Designing a nanobody against a SnoaL-like domain-containing protein

The site on this SnoaL-like domain-containing protein from Chloroflexota posed a problem of mixed chemistry. Its strands presented leucine, isoleucine, valine and tyrosine side chains, while its loops carried several glutamates. A binder had to cover a greasy surface while accommodating charged groups that are costly to take out of water.

The target sequence was: MDDQSPEAIVRAFVDHVNGGNLAGIASLLSDDIVFIDASGNVHRRDKSFMAGYLAQFPEYRIHVHGILLSGNGVAIIGQTTGSHVSPQVEANETIVWAAEVRDGLIAEWRIYAESE

The starting nanobody sequence was: DVQLVESGGGLVQPGGSLRLSCAASGRISRINIFGWFRQAPGKEREFVVAILVGPGASDAVSLEGRFTISRDNAKNTVYLQINSLRPEDTAVYYCASVDLKRIKSTDFKDIFDYWGQGTLVTVSS

Computed backbone of the complex, before any changes:
């Protein structure tokens, strides 16, 4: 198994998020990381952004249903629990995350959701 | 309730190119995933490539440089460009899409909810 593959990097990142492993999260992010939320808000070069989100929503979990390799990126299809979105909406909504991986690190993490 | 119709298949010589089209109709959301699969005679259907459609998403994605999936946002049409065709590319090619409002299994093969009828690509030997 190529543990440097974009899929492996993204799976490790999701595992760190789900486990609350803040050091693990930071270790997989590029210094140039761009986070883009479902509303289109952009957070640049802030490796602590996900840790801040988890501090507000400590029960946040990403439940992966599928991962697609998409050129130089990875698309994750799944569902959340414990996010800022109401549990009723979460239960009925599939989320897509688009991750870009460069040099073994996540350089972009974009969320697509219909509710926002 | 999405309907997908593929076209553009045919007979080609090795080294040639084809562009397959997938016309989507029905309830098409602004955020979607379209994929191409193929099934060669006697083999299981296999994933080829997918594209994410949404704000800020790329209009085209290449796999290995031989396969490019693209979308014309105005036409609700997804394309598969196949270059440098080889006899082993002979297959029925299927367009598929994900219904983002359905709760899904964690198995990749089960996340695609809508399928076209397929278009045959034959690469002569």

All structures and binding outcomes described here were computed, not measured. A script chose the swaps, and each candidate was built from and compared with the best design so far, called the reference.

In the starting model, all three of the binder's recognition loops, CDR1 to CDR3, reached the target. Binder residues Ile33, Phe108 and Phe112 gathered around target Leu68, while binder residues Ile31, Leu52 and Pro55 lay against target Tyr112.

The first candidate swapped Ser29 to Trp in CDR1, where the serine had only grazed target Glu114. The change was predicted to help binding. The tryptophan made just light contact with target Glu114 and Ser115, but binder Lys101 settled against target Ser115 and Glu116, while binder Ile31 left target Ala113. The benefit may therefore have been indirect. This candidate became the reference.

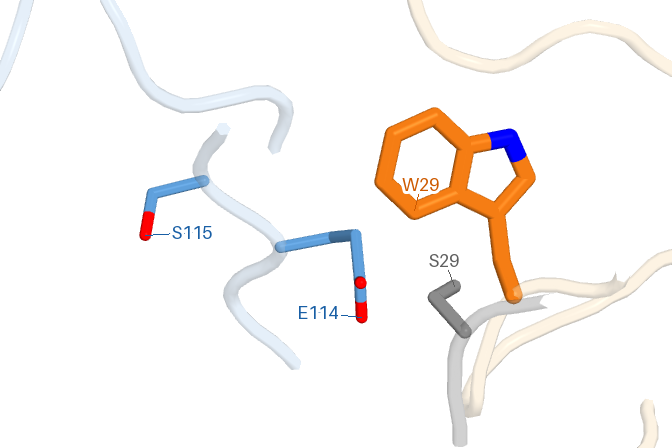
Ser29 to Trp, with the old side chain in gray, the new one in orange, and target Glu114 and Ser115 in blue. Only one of the repeated predictions is pictured each time, with dashes for its possible hydrogen bonds; a bond that most other predictions lack is treated as absent in the text.

Next came Gly56 to Ser in CDR2, at a glycine that brushed target Arg110 and Tyr112. With this swap, recognition of the target was expected to deteriorate, and it was not kept. The serine found no lasting partner, and binder Pro55 lost its backbone hydrogen bond to target Tyr112, although binder Lys101 gained a salt bridge to target Glu116. Glycine allows backbone shapes that other residues resist, and the loop may have needed one.

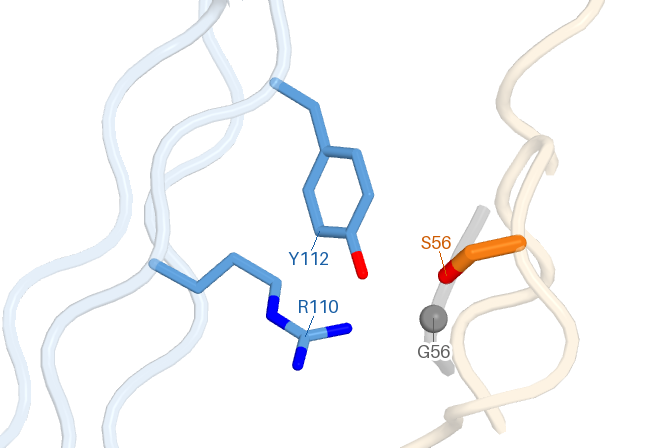
Gly56 to Ser, shown with target Arg110 and Tyr112.

The neighboring swap, Ala57 to Ser, altered a CDR2 residue in faint contact with target Tyr112. As far as predicted binding went, it was strongly detrimental, and alanine stayed. The nanobody could no longer be placed on the target with confidence. The alanine's slight contact did not explain so large an effect from one added hydroxyl.

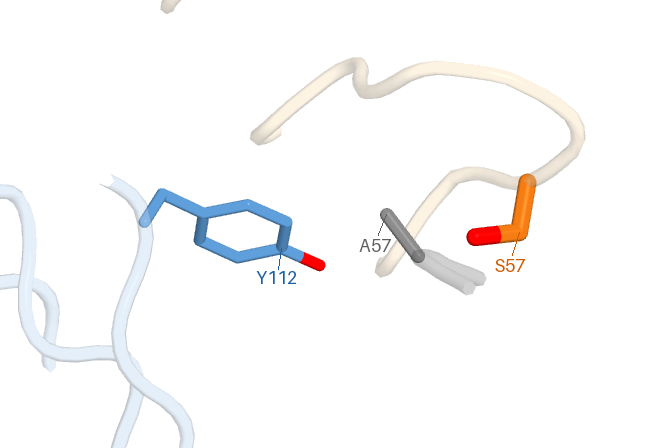
Ala57 to Ser, laid onto the reference's pose beside target Tyr112.

Another candidate paired Leu52 to Phe in CDR2 with Lys101 to Ala in CDR3. The leucine had rested on target Val96 and Tyr112. The lysine had hydrogen-bonded to the backbone of target Asn92 and Glu114 and lain along Ser115 and Glu116. The two changes hurt modelled binding badly and were dropped. No reliable arrangement of the complex emerged. Alanine could not replace the lysine's hydrogen bonds, and the ring added bulk, but their effects could not be separated.

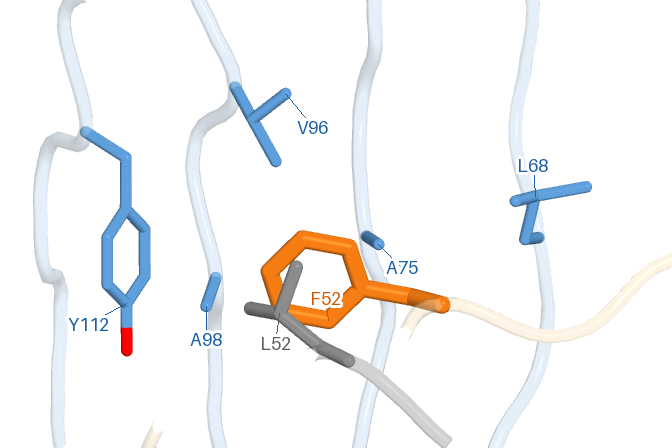
Leu52 to Phe among target Leu68, Ala75, Val96, Ala98 and Tyr112.

Four swaps then came together: Arg30 to Asn in CDR1, and Ala50 to Leu, Gly54 to Val and Gly56 to Glu in CDR2. The alanine's backbone had hydrogen-bonded to target Ser70, while the other three had only skimmed the target around Glu114, Tyr112 and Arg110. With these made, recognition was predicted to deteriorate sharply, so the reference stood. The new leucine met target Leu68 and the valine met target Tyr112, but binder Pro55 lost its hydrogen bond and binder Leu100 left target Val96. Replacing two glycines may have distorted CDR2, though no single swap could be blamed.

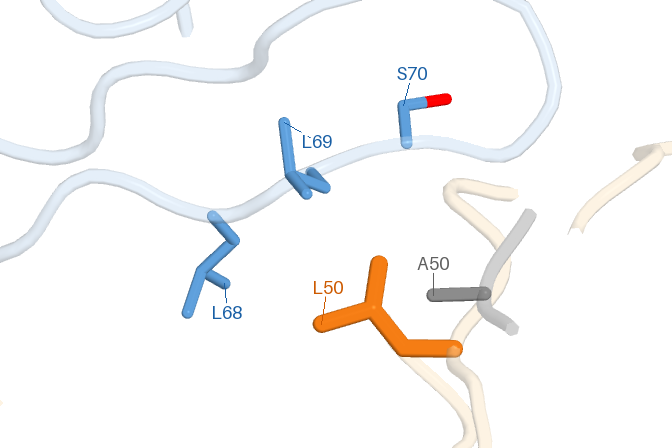
Ala50 to Leu beside target Leu68, Leu69 and Ser70.

Lys101 to Asn changed only the CDR3 lysine that reached the backbone of target Asn92 and Glu114. For computed binding, the swap was detrimental, and lysine was retained. The asparagine managed only a glancing contact with target Thr94, and the hydrogen bond from binder Pro55 went too. Asparagine was probably too short to span the gap, and it lacked the positive charge that suited this acidic region.

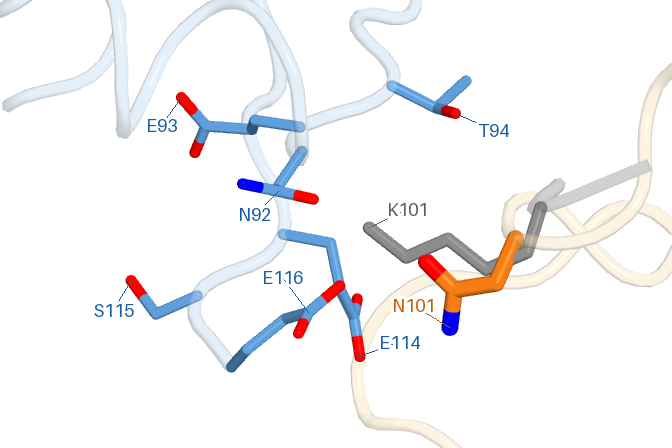
Lys101 to Asn, with target Asn92 through Thr94 and Glu114 through Glu116.

Ile33 to Val trimmed one carbon from a CDR1 side chain seated on target Leu68 and Ile77. The change was predicted to hurt binding and was set aside. Valine scarcely reached either residue, which suggested that the extra length of isoleucine had been filling useful hydrophobic space.

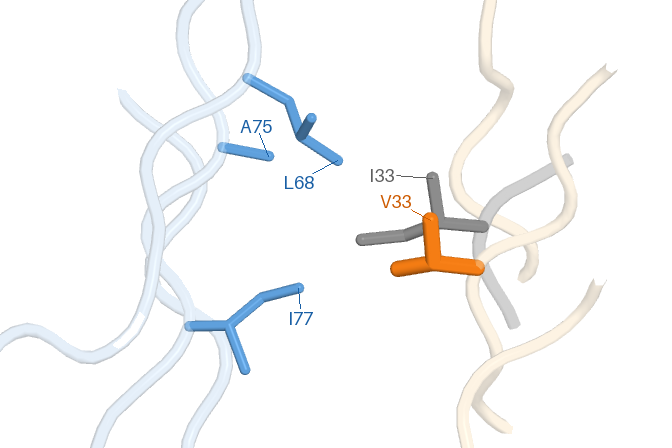
Ile33 to Val near target Leu68, Ala75 and Ile77.

Phe108 to Pro replaced a CDR3 ring that leaned on target Leu68. Once this swap was made, modelled recognition improved. Proline kept the Leu68 contact, binder Thr106 came against target Ile67, and binder Ile31 regained target Ala113. Target Thr94 now hydrogen-bonded to binder Lys101 instead of the backbone of binder Leu100. Proline restricts the backbone and may have held CDR3 in a better-fitting shape. It joined Trp29 in the reference.

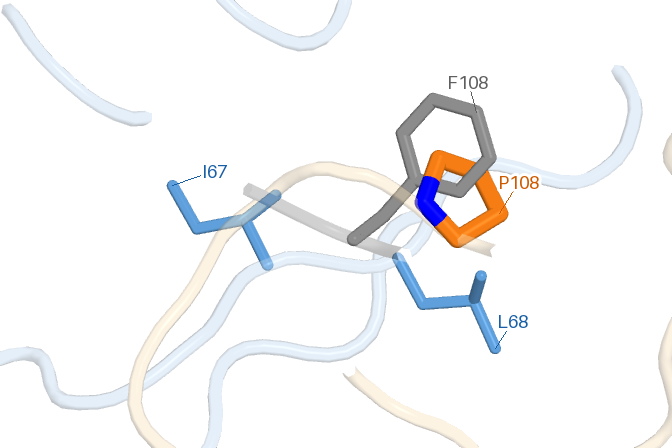
Phe108 to Pro beside target Ile67 and Leu68.

The next candidate combined Arg27 to Glu and Ile31 to Leu in CDR1, Gly56 to Asn in CDR2, and Leu100 to Phe in CDR3. The arginine had no steady partner and the glycine only light contacts. The isoleucine had covered target Tyr112, Ala113 and Glu114, and the leucine target Ile77, Val96 and Glu114. In terms of predicted binding, the set was highly detrimental and was discarded. It gave no trustworthy pose. Reshaping two well-seated side chains and losing the glycine were all plausible causes.

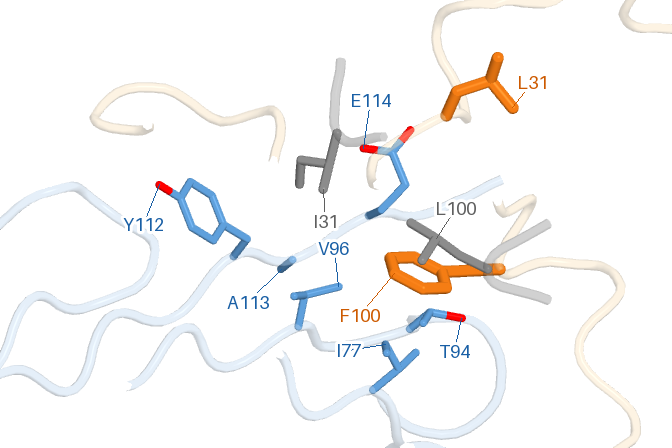
Leu100 to Phe and Ile31 to Leu, laid onto the reference's pose with target Ile77, Val96, Tyr112 and Glu114.

Leu100 to Asn was then tried alone, at the CDR3 position touching target Ile77, Val96 and Glu114. The change severely hurt computed binding, so leucine remained. The model again failed to settle on a complex. Asparagine is close to leucine in size but polar, so the likely cost was placing an amide against hydrophobic side chains that could offer it no hydrogen bonds.

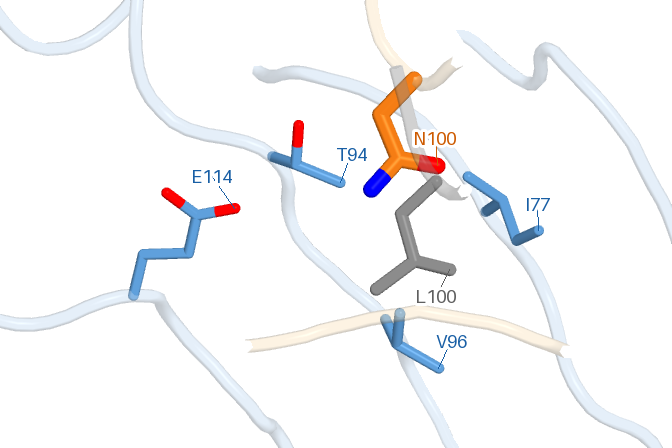
Leu100 to Asn, with target Ile77, Thr94, Val96 and Glu114.

Leu52 to Phe returned, now with Ser105 to Gly in CDR3. The leucine had sat against target Val96 and Tyr112, and the serine had shared a backbone-to-backbone hydrogen bond with target His65. With both swaps, recognition was expected to deteriorate, and neither was adopted. Yet phenylalanine kept the same partners, and glycine added a backbone bond to target Ile67. The contacts did not explain the result.

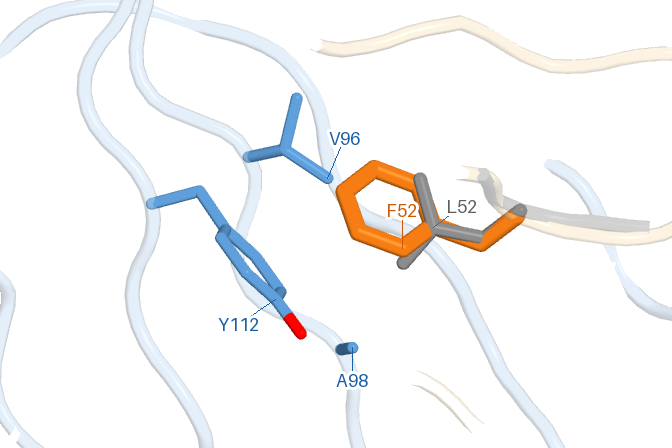
Leu52 to Phe, with target Val96, Ala98 and Tyr112.

Trp29 to Arg in CDR1 was combined with Leu100 to Ile, Ile103 to Met and Lys104 to Arg in CDR3. On the target, the tryptophan had by now been resting on Glu114, the leucine on Ile77, Val96 and Glu114, and the isoleucine on His65 and Ile77, while the lysine just reached His65. As far as predicted binding went, the combination was beneficial, and all four entered the reference.

Binder Arg104 lay against target His65 and hydrogen-bonded to it, Ile100 added target Thr94, and Met103 spanned target Gly66, Ile67 and Ile77. Binder Arg29 only grazed target Glu114 and Glu116. Framework Phe47 gained target Ser70, while binder Ile33 lost target Ile77. The new hydrogen bond may have contributed, but no swap was isolated.

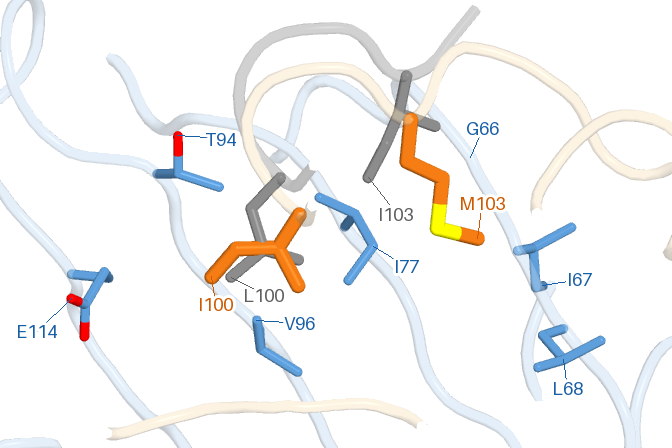
Leu100 to Ile and Ile103 to Met, with target Gly66, Ile67, Ile77, Thr94 and Val96.

A further candidate carried Ala57 to Ser in CDR2, with Ile100 to Leu, Arg104 to Ser and Thr106 to Leu in CDR3. On the target, the alanine had brushed Tyr112, the isoleucine had met Ile77, Thr94, Val96 and Glu114, the arginine had held His65, and the threonine had touched Ile67. These changes were predicted to hurt binding and were not carried forward. Binder Ser104 lacked the arginine's hydrogen bond, Leu100 did not reach target Glu114, and Leu106 moved to target Gly66. The looser hold on His65 was one possible cause. Binder Ser57 appeared in a defined complex this time, so its earlier effect seemed to depend on context.

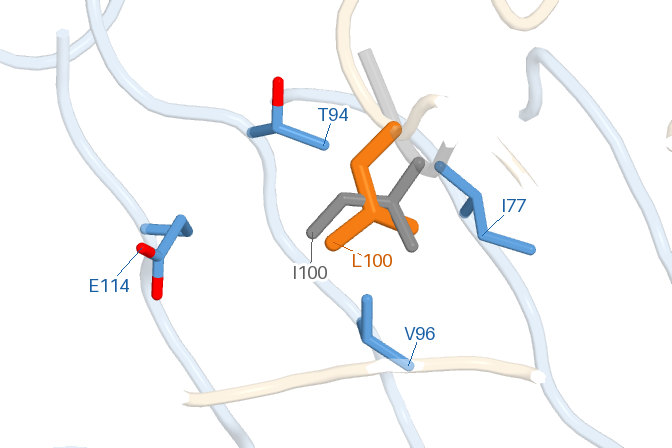
Ile100 to Leu, with target Ile77, Thr94, Val96 and Glu114.

Val98 to Pro and Met103 to Ile were made together in CDR3. The valine had no lasting target contact, and the methionine had stretched across target Gly66, Ile67 and Ile77. With this pair, computed recognition improved, and the candidate became the reference. The proline also stayed clear of the target, and the isoleucine kept only Ile77. Elsewhere, binder Arg29 took over from Arg30 in a salt bridge to target Glu114, and binder Ile31 and Ala57 closed onto target Ala113 and Tyr112, respectively. Binder Pro55 lost its hydrogen bond, evidently not an essential one, and Ile100 left target Val96. Proline may have acted through loop shape, though the credit belonged to the pair.

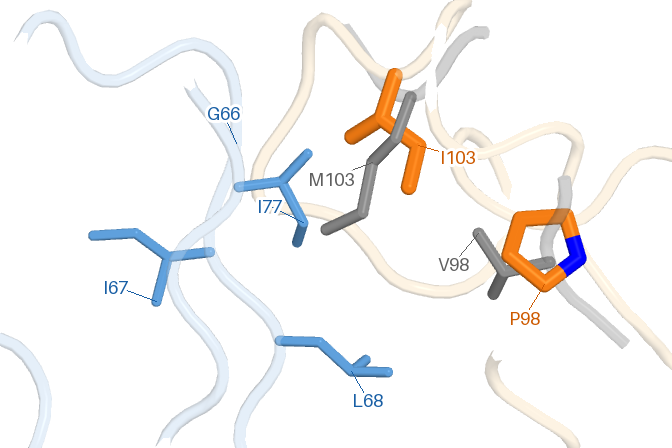
Met103 to Ile and Val98 to Pro, with target Gly66, Ile67, Leu68 and Ile77.

Swaps across all three loops followed: Arg29 to Ala, Ala50 to Glu, Ile103 to Gln and Thr106 to Val. In that order, the old residues had supplied the salt bridge to target Glu114, a backbone bond to target Ser70, and contacts with target Ile77 and Ile67. For modelled binding, the set was very detrimental and was rejected. The nanobody shifted on the target. Its Glu50 hydrogen-bonded to the backbone of target Leu69 and its Gln103 to target Gln79, but Ala29 could form no salt bridge and Val106 lost contact. Binder Lys101 and Arg104 also lost their bonds to target Asn92 and His65. The new polar contacts apparently did not repay those given up.

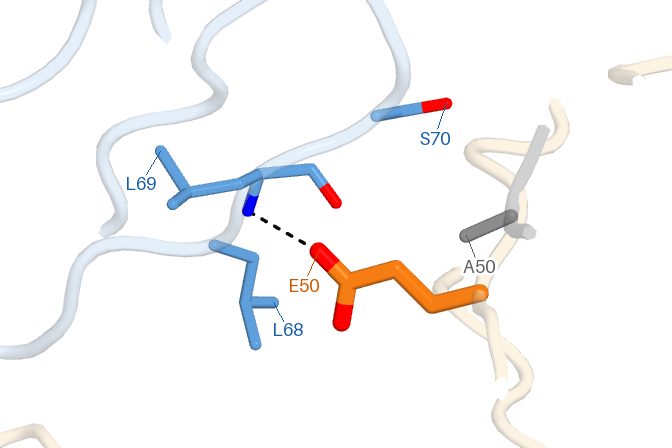
Ala50 to Glu beside target Leu68, Leu69 and Ser70.

Gly56 to Asp replaced the CDR2 glycine, whose backbone now hydrogen-bonded to target Arg110. The change was predicted to hurt binding, and glycine was kept. Despite the nearby positive charge, aspartate made no stable contact. Binder Ala57 left target Tyr112, and binder Arg29 lost its salt bridge. As with serine, a side chain here probably disturbed the loop.

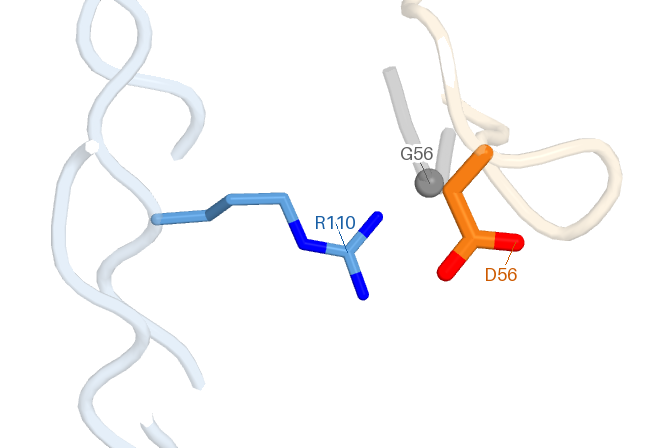
Gly56 to Asp, shown with target Arg110.

The best design overall was the candidate that introduced Pro98 and restored Ile103. It differed from the start by Ser29 to Arg, Val98 to Pro, Leu100 to Ile, Lys104 to Arg and Phe108 to Pro. Its predicted binding was far better than the starting nanobody's, and its interface was modelled with confidence.

Its sequence was: DVQLVESGGGLVQPGGSLRLSCAASGRIRRINIFGWFRQAPGKEREFVVAILVGPGASDAVSLEGRFTISRDNAKNTVYLQINSLRPEDTAVYYCASPDIKRIRSTDPKDIFDYWGQGTLVTVSS

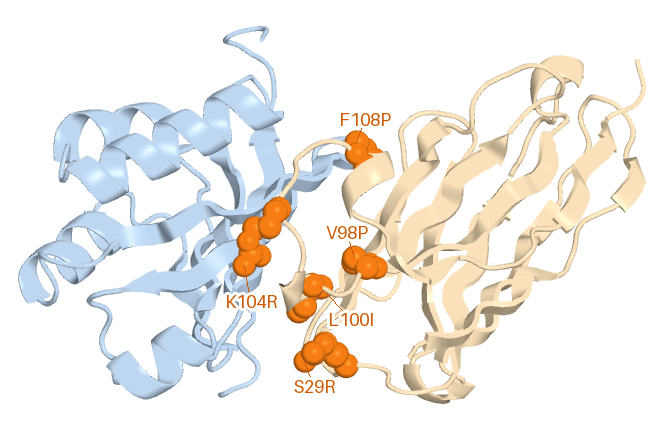
The whole final complex, with the target in pale blue, the binder in pale orange, and side chains that differ from the start as orange spheres.

Taken together, the predictions favored a binder that covered the target's strands with closely fitted hydrophobic side chains. Binder Ile31 and Leu52 covered target Val96 and Tyr112, binder Ile103 met target Ile77, and binder Ile33, Phe47, Pro108, Ile111 and Phe112 surrounded target Leu68. Binder position 100 fared best with isoleucine or leucine. Around this core, the favored design used long, positively charged side chains, with Arg29 reaching target Glu114, Lys101 the backbone of target Asn92, and Arg104 target His65. Backbone hydrogen bonds from binder Ala50, Gly56 and Ser105 added further anchors. Proline was favored at binder position 108, whereas Arg29, Pro98, Ile100 and Arg104 were supported only in combination with other swaps.

On the binder, the predictions argued against replacing Gly56, shortening Ile33 or Lys101, and putting serine at 57 or a polar amide at 100. Phenylalanine at 52 or 100 and larger residues at 50 were also suspect, though never tested alone. Added contacts were not enough to improve predicted binding when established ones were displaced along the way.